The target is a nickel-responsive regulator from an unclassified member of Candidatus Bathyarchaeota. Its binding site combines helices and neighboring loops with a glutamate-rich C-terminal tail.

Target sequence: MRAAQKYKTVAIPVKLWDEISRVVEASGVYNNEAEFIRDAIRSKLGEVSIVTMRGIPEEKVEEEIINYIRERGKAYPSDITADLGIPYFTVTGVIQKLVEKGTLEPAEER

Starting antibody Fv: VH: EVQLVESGGGLVQPGGSLRLSCAASGFTLSDYGIHWVRQAPGQGLEWVAYISPMIRKTSYADSVKGRFTISADTSKNTAYLQMNSLRAEDTAVYYCARGTGIFSIRRSGAGLKYWGQGTLVTVSS VL: DIQMTQSPSSLSASVGDRVTITCRASQSIRNRLAWYQQKPGKAPKLLIYSASSLQSGVPSRFSGSRSGTDFTLTISSLQPEDFATYYCQQTLIKPYIFTFGQGTKVEIK

In silico complex, binder last:
């Protein structure tokens, strides 16, 4: 017998919801607002878990990822997750930030 | 084996719409950058659009901005190009191509190693 | 936008000739340039990435070089299978615009 899934609800301000809707429509990577919200929550929980378990602040996570890539020359995000124990969505969020800063760039595969 | 297969091309009237598909196999599409590149009959290559689900980016050539939308459906491992308000000058073979999924601080560029076979879009009365 | 100006638009050559094709970027793209070969009815094939790095499986007669914003593809000794159209492409990630040159058709003399 399968247990019924239980849900809690939260009120989201209309202006914030509209921002989420714009991102969902523009990005093409989320099917709906709920998927975006769940992914954002999972990412934040991953950040808190890393900090709590390892005591590492967010800027130190970024430094770890940069050092990992520097030592290996290049890296897939999935390798970083596997080797450093940082959740995949957190790794890709840091990579996005570092690409925007000009610190990282896509490289040719072997 | 990495493969990309375009579909959805055909004949459409000016002002019409068409959706192209780029079905990926041999890799997880959302981990890579995907490009659309077109080639009008007897003409050169023109870059059209880019999506990277991983770094959450989309971009478009000025010639299609506001009319074309690139997207990806991770559950189908497929990228799409929605083409609206089509014009005669949009007539071309449309290719999808895969970028890279690996990152570096050494500032090396990457090319498009993997391409589909192309799908023909004809915009004519 | 960064424009890529390729020259010549076409050339005629004989088997065994050294062939040189140039591509100029309208502003600095560092070494983020790729070269492609395309034969009629086929998708383009990557030859060179990062201005001078030879893609795996590409014959060593192909080479690329950079001087500032000027890029060169050289075929040291043209072969029958090298008659094709060649394109350069700027591959600088930001601002996520990946412009091609207009192409150079290499024809048999």
């Amino acid at each position: 017998m399968r247990a019924a899934q239980k849900y809690k609800t939260v009120a989201i301000p209309v202006k914030l919801w509209d921002e989420i809707s714009r991102v969902v429509e523009a990005s093409g990577v989320y099917n709906n607002e709920a998927e975006f919200i769940r992914d954002a929550i999972r990412s934040k929980l991953g950040e808190v878990s890393i900090v709590t378990m390892r005591g590492i602040p967010e800027e130190k996570v970024e430094e770890e990822i940069i050092n990992y890539i520097r030592e290996r020359g290049k890296a897939y995000p999935s390798d970083i997750t596997a080797d450093l124990g940082i959740p995949y969505f957190t790794v890709t969020g840091v990579i996005q930030k570092l690409v925007e800063k000009g610190t990282l760039e896509p490289a040719e595969e072997r | 084996e990495v493969q990309l297969v375009e579909s959805g091309g055909g004949l459409v009237q000016p002002g019409g719409s068409l959706r192209l598909s780029c079905a990926a196999s041999g890799f997880t599409l959302s981990d890579y950058g995907i490009h659309w590149v077109r080639q009008a009959p007897g003409q050169g290559l023109e870059w059209v659009a880019y999506i990277s689900p991983m770094i959450r980016k989309t971009s478009y050539a000025d010639s299609v901005k506001g009319r074309f939308t690139i997207s990806a459906d991770t559950s189908k491992n497929t990228a799409y190009l929605q083409m609206n308000s089509l014009r005669a000058e949009d007539t071309a073979v449309y290719y999808c191509a895969r970028g890279t999924g690996i990152f570096s601080i050494r500032r090396s560029g990457a090319g498009l190693k993997y391409w589909g076979q192309g799908t023909l879009v004809t915009v004519s009365s | 936008d960064i424009q890529m100006t390729q020259s010549p638009s076409s050339l005629s050559a004989s088997v065994g000739d050294r062939v040189t094709i140039t591509c100029r970027a309208s502003q600095s793209i560092r070494n983020r340039l790729a070269w492609y070969q395309q034969k009629p009815g086929k998708a383009p094939k990557l030859l060179i990435y990062s201005a001078s790095s030879l893609q795996s499986g590409v014959p060593s007669r192909f080479s690329g070089s950079r001087s500032g914003t000027d890029f060169t593809l050289t075929i040291s000794s043209l072969q029958p299978e090298d008659f094709a159209t060649y394109y350069c492409q700027q591959t600088l990630i930001k601002p996520y615009i990946f412009t091609f040159g207009q192409g150079t058709k290499v024809e048999i003399k």

All structures and binding effects described here are predicted by computation, and none has been measured. Antibody residues carry the label VH or VL, and unlabelled residues belong to the target. Numbering runs sequentially along each chain.

The first candidate is VH P53L, in CDR-H2, where the proline makes no lasting contact with the target. Applied to the starting design, the substitution is predicted to be binding-neutral. Leucine finds no steady partner either, which probably explains the indifference. The starting design remains the parent sequence, the best design so far, on which each candidate is built.

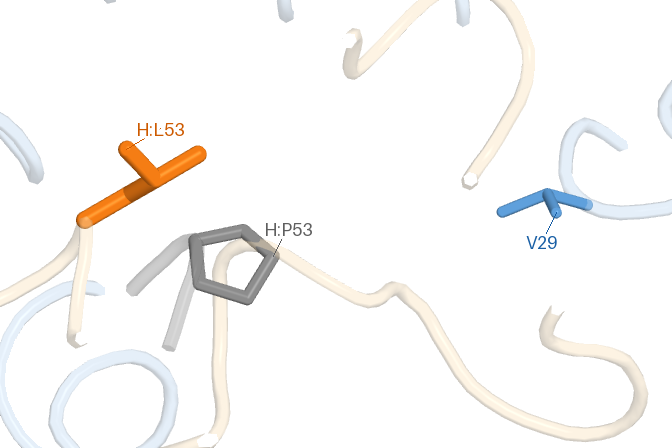
VH P53L near target Val29, with the old side chain in gray, the new one in orange and the target in blue. Dashes in these pictures mark polar contacts in a single prediction; the text goes by what most predictions agree on, which may be fewer bonds.

VH T100S alters a CDR-H3 threonine that rests against Pro106 and Ala107 and hydrogen-bonds to the Ala107 backbone. Predicted binding by this variant surpasses that of the parent sequence, and the substitution is carried forward. Serine gives up the packing but keeps the hydrogen bond, suggesting that the hydroxyl matters more than the methyl group. Shifts elsewhere may contribute: VH Arg56 trades contacts with Phe89 and Gln96 for a salt bridge to Asp39, and VH Thr69 meets Gly28.

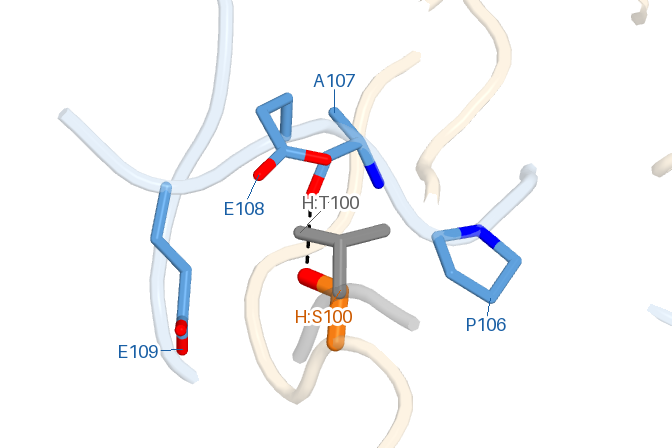
VH T100S beside target residues Pro106 to Glu109.

VH A110S adds a hydroxyl to a CDR-H3 alanine that touches Ala107. Here, modelled binding stays about where it was, so the alanine remains. Serine reaches both Ala107 and Glu108, and VH Gly109 gains a backbone hydrogen bond to Glu108. Extra polar contacts need not help, since they may only repay the cost of displacing water.

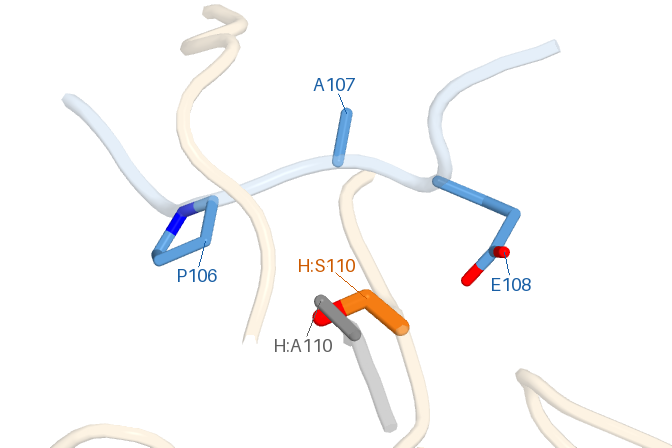
VH A110S with target Pro106, Ala107 and Glu108.

VH S104K replaces a CDR-H3 serine that hydrogen-bonds to the Gly73 backbone, lies against Lys74 and pairs backbone to backbone with Glu105. The substitution is predicted to disfavor binding and is dropped. Lysine keeps the Lys74 and Glu105 contacts and reaches Ala107, but the Gly73 bond disappears, as does the VH Arg56 salt bridge. A long side chain may fit poorly here, and a positive charge beside Lys74 could add to the cost.

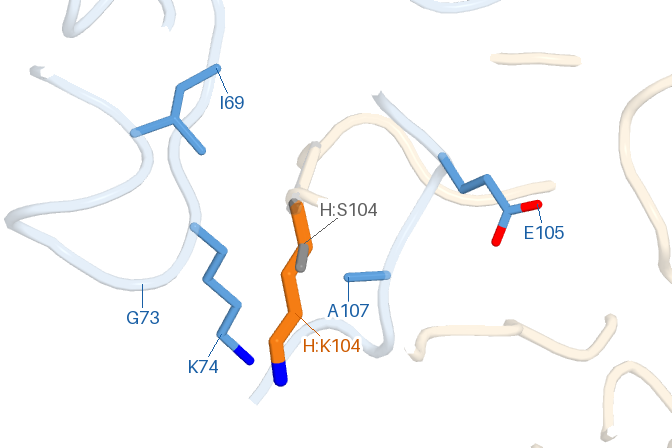
VH S104K among target Gly73, Lys74, Glu105 and Ala107.

VH I105R changes the next residue along, an isoleucine in contact with Ile69, Arg70 and Leu104. Computed binding resembles that of the parent sequence, which stays unchanged. Arginine retains only the Arg70 contact, bringing like charges close together. The contacts do not explain why this is tolerated.

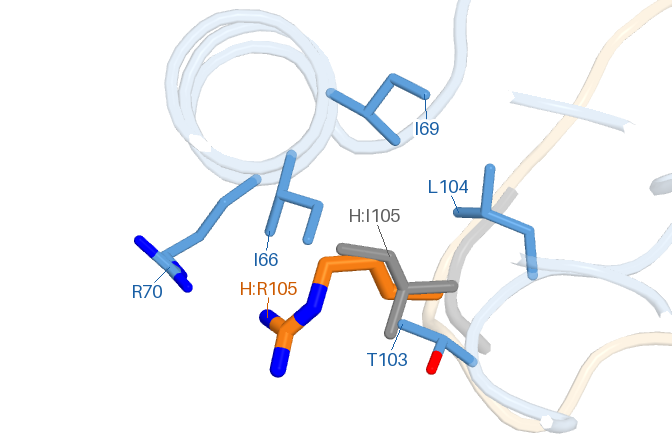
VH I105R near target Ile69, Arg70 and Leu104.

In CDR-H2, VH M54F puts an aromatic ring in place of a methionine lying against Pro77 and Thr92. With this substitution, predicted binding gets worse, and methionine stays. Phenylalanine touches the same residues, but the VH Arg56 salt bridge and the contact between VH Thr69 and Gly28 are lost. The rigid ring may shift the loop where flexible methionine can adapt.

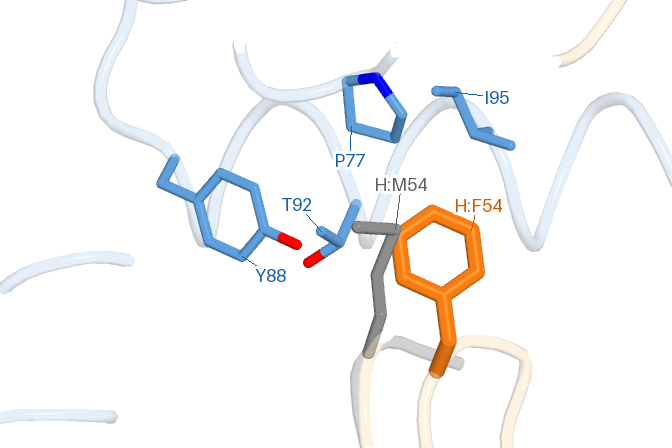
VH M54F with target Pro77, Tyr88, Thr92 and Ile95.

VH I102Q alters a CDR-H3 isoleucine that nestles among Lys74, Ala75, Tyr76, Ala107 and Glu109 and shares a backbone hydrogen bond with Ala107. Applied to the parent sequence, it is predicted to disfavor binding strongly and is set aside. Glutamine keeps the backbone bond and most neighbors, but both it and VH Ala110 lose their packing against Ala107. A polar amide is probably a poor match for the nonpolar surfaces that isoleucine covers.

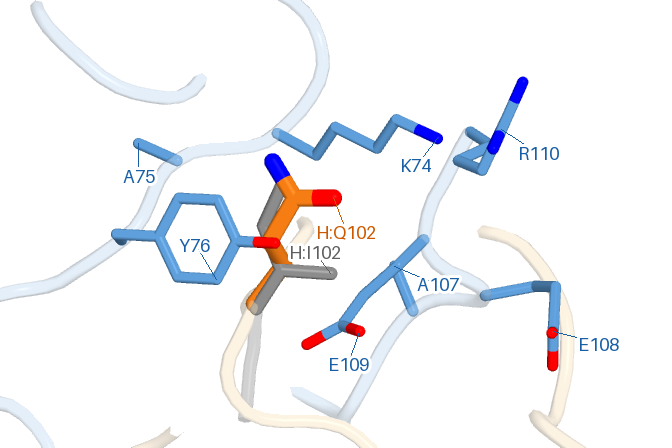
VH I102Q between target Lys74 to Tyr76 and Ala107 to Arg110.

VL Y49N shortens a framework tyrosine that leans on Glu108. Modelled binding by this candidate trails that of the parent sequence, so tyrosine is retained. Asparagine hardly reaches Glu108. Although VL Gln55 picks up a hydrogen bond to that glutamate, VH Gly111 loses its own, and VL Tyr96 loses its bond to Glu100. The broad ring likely helps hold the target's tail in place.

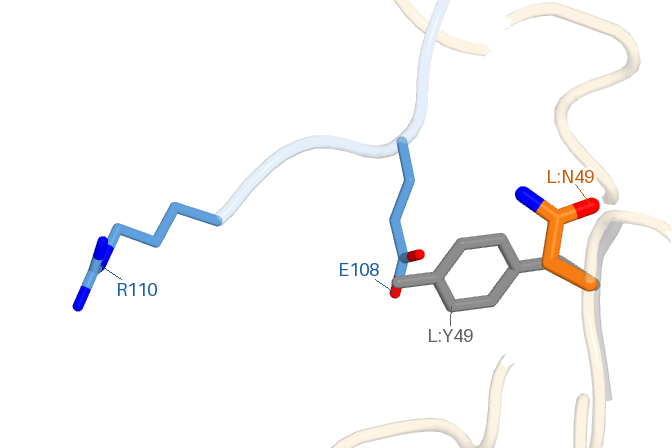
VL Y49N near target Glu108 and Arg110.

VH R106P replaces a CDR-H3 arginine that has no stable partner on the target. Predicted binding gets better, and this candidate becomes the parent sequence. Proline settles against Thr103, Leu104 and Glu105, the backbones of VH Arg107 and VH Gly109 gain hydrogen bonds to Glu105, and VH Arg56 reaches Ser43. Because proline restricts the backbone, it may favor a loop shape that suits the tail.

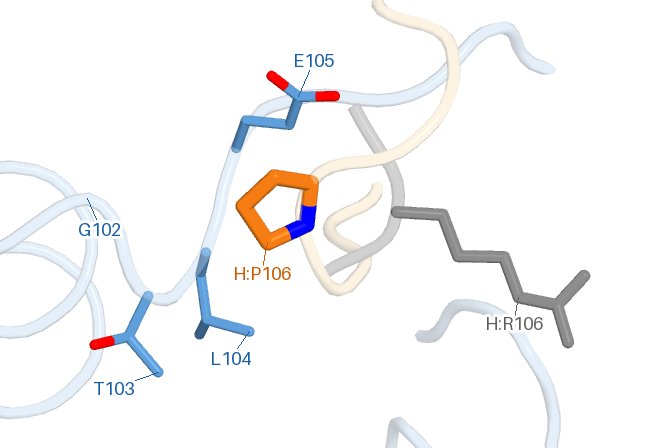
VH R106P alongside target residues Gly102 to Glu105.

VH S104Q revisits the serine that, in the current parent sequence, touches Lys74 and pairs with the Glu105 backbone. The substitution is computed to disfavor binding and is not kept. Glutamine preserves these contacts and adds Ala107, but the backbones of VH Ser108 and VH Gly109 let go of Glu105. Since neutral glutamine and charged lysine both fall short, size is a likelier common cause than charge.

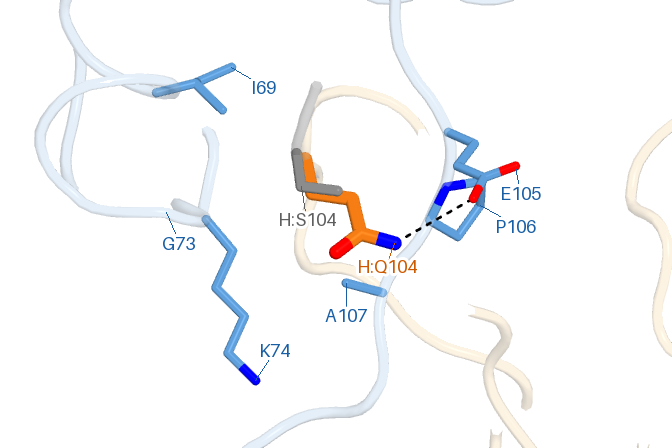
VH S104Q with target Gly73, Lys74, Glu105 and Ala107.

VH I102L swaps in an isomer of the isoleucine that spans Lys74 to Tyr76 on one side and Ala107 and Glu109 on the other. Expected binding falls behind that of the parent sequence, and isoleucine stays. Leucine has the same partners, so local contacts do not explain the drop, though farther away VH Asp73 loses a salt bridge to Arg38 and VH Thr74 a backbone bond to Glu35. Taken with the larger penalty for glutamine, this suggests that both hydrophobicity and isoleucine's particular branching matter.

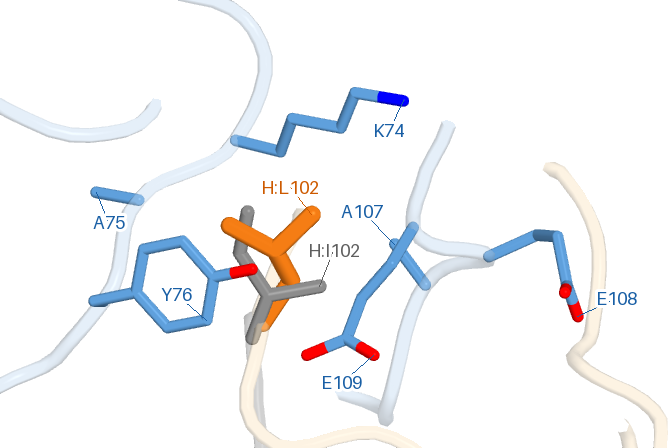
VH I102L among target Lys74, Ala75, Tyr76, Ala107 and Glu109.

VH F103K replaces a CDR-H3 phenylalanine that sits against Pro77, Ile95, Val99, Glu105 and Pro106 while its backbone pairs with that of Ala75. Predicted binding gets far worse, and the parent sequence stands. No reliable bound arrangement emerges, so the lysine's contacts cannot be described. Placing a charge in this largely hydrophobic pocket is presumably costly.

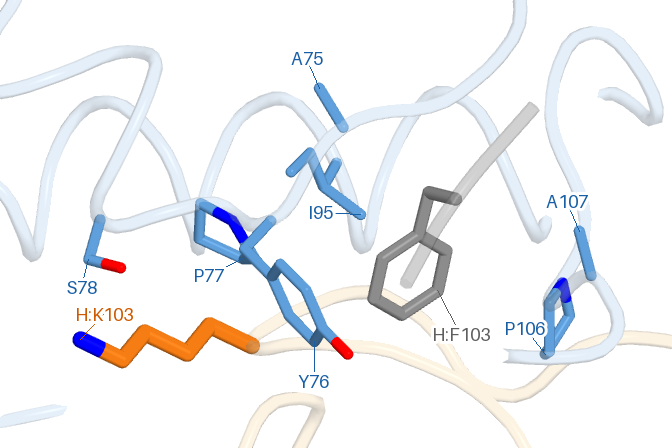
VH F103K laid onto the parent's pose, near target Ala75, Pro77, Ile95 and Pro106.

VH F103N exchanges the same ring, with the same neighbors, for a small neutral amide. It is predicted to disfavor binding heavily, so phenylalanine remains. This variant also cannot be placed on the target with confidence. Charge alone therefore seems insufficient to explain the lysine result, as both substitutions remove a large nonpolar group that probably anchors the loop.

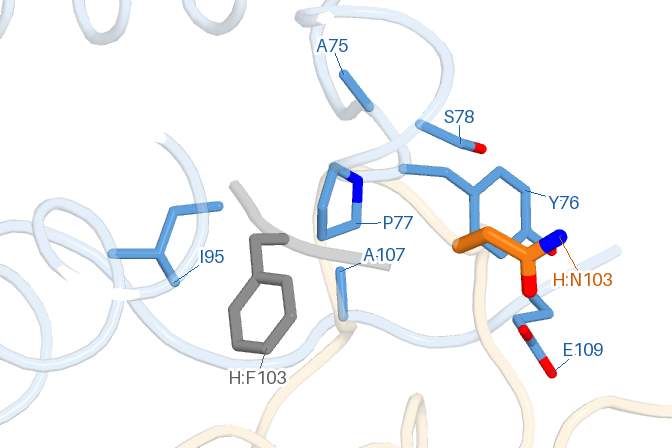
VH F103N laid onto the parent's pose, near target Ala75, Tyr76, Pro77 and Ile95.

VH I55L moves the branch point of a CDR-H2 isoleucine that rests on Gln96. Modelled binding surpasses that of the parent sequence, and the substitution is kept. Leucine holds on to Gln96 and also reaches Val99, plausibly because branching farther from the backbone covers more of this helix.

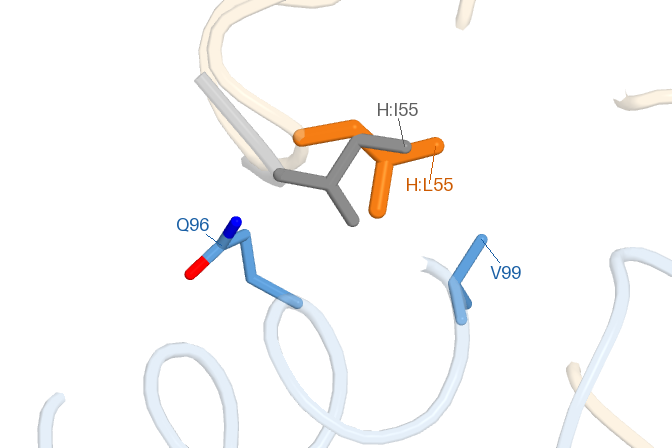
VH I55L against target Gln96 and Val99.

The best design overall is VH I55L+T100S+R106P. It is predicted to bind far better than the starting antibody, and its interface is modelled with confidence.

Final sequence: VH: EVQLVESGGGLVQPGGSLRLSCAASGFTLSDYGIHWVRQAPGQGLEWVAYISPMLRKTSYADSVKGRFTISADTSKNTAYLQMNSLRAEDTAVYYCARGSGIFSIPRSGAGLKYWGQGTLVTVSS VL: DIQMTQSPSSLSASVGDRVTITCRASQSIRNRLAWYQQKPGKAPKLLIYSASSLQSGVPSRFSGSRSGTDFTLTISSLQPEDFATYYCQQTLIKPYIFTFGQGTKVEIK

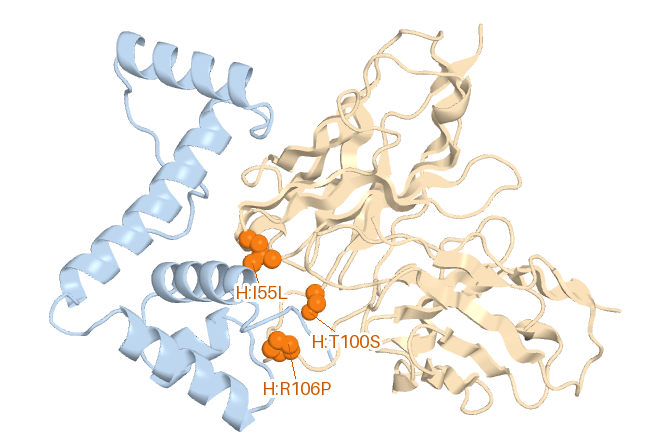
The whole final complex, with the target in pale blue, the antibody in pale orange and the substituted side chains as orange spheres.

Against this target, the predictions favor a CDR-H3 that pairs its backbone with Ala75, Glu105 and Ala107 and is anchored by hydrophobic side chains. VH Phe103 supplies a large ring for the pocket around Pro77, Ile95 and Val99, while VH Ile102 bridges the Tyr76 loop and the tail. Around them, the predictions prefer small serines at VH positions 100 and 104 and proline at VH position 106. Flexible VH Met54 and aliphatic VH Leu55 suit the adjoining helical surface, and aromatic VL Tyr49 supports Glu108.

Salt bridges surround this core, linking VH Arg56 to Asp39, VH Lys57 to Glu100, VH Arg98 to Glu109 and VL Arg32 to Glu105, although no candidate tests them directly. Above all, the predictions argue against polar or charged replacements for the hydrophobic anchors. They also discourage long side chains at VH position 104, a rigid ring at VH position 54 and a short polar residue at VL position 49. Even leucine and isoleucine should be chosen site by site, with leucine favored at VH position 55 and isoleucine at VH position 102.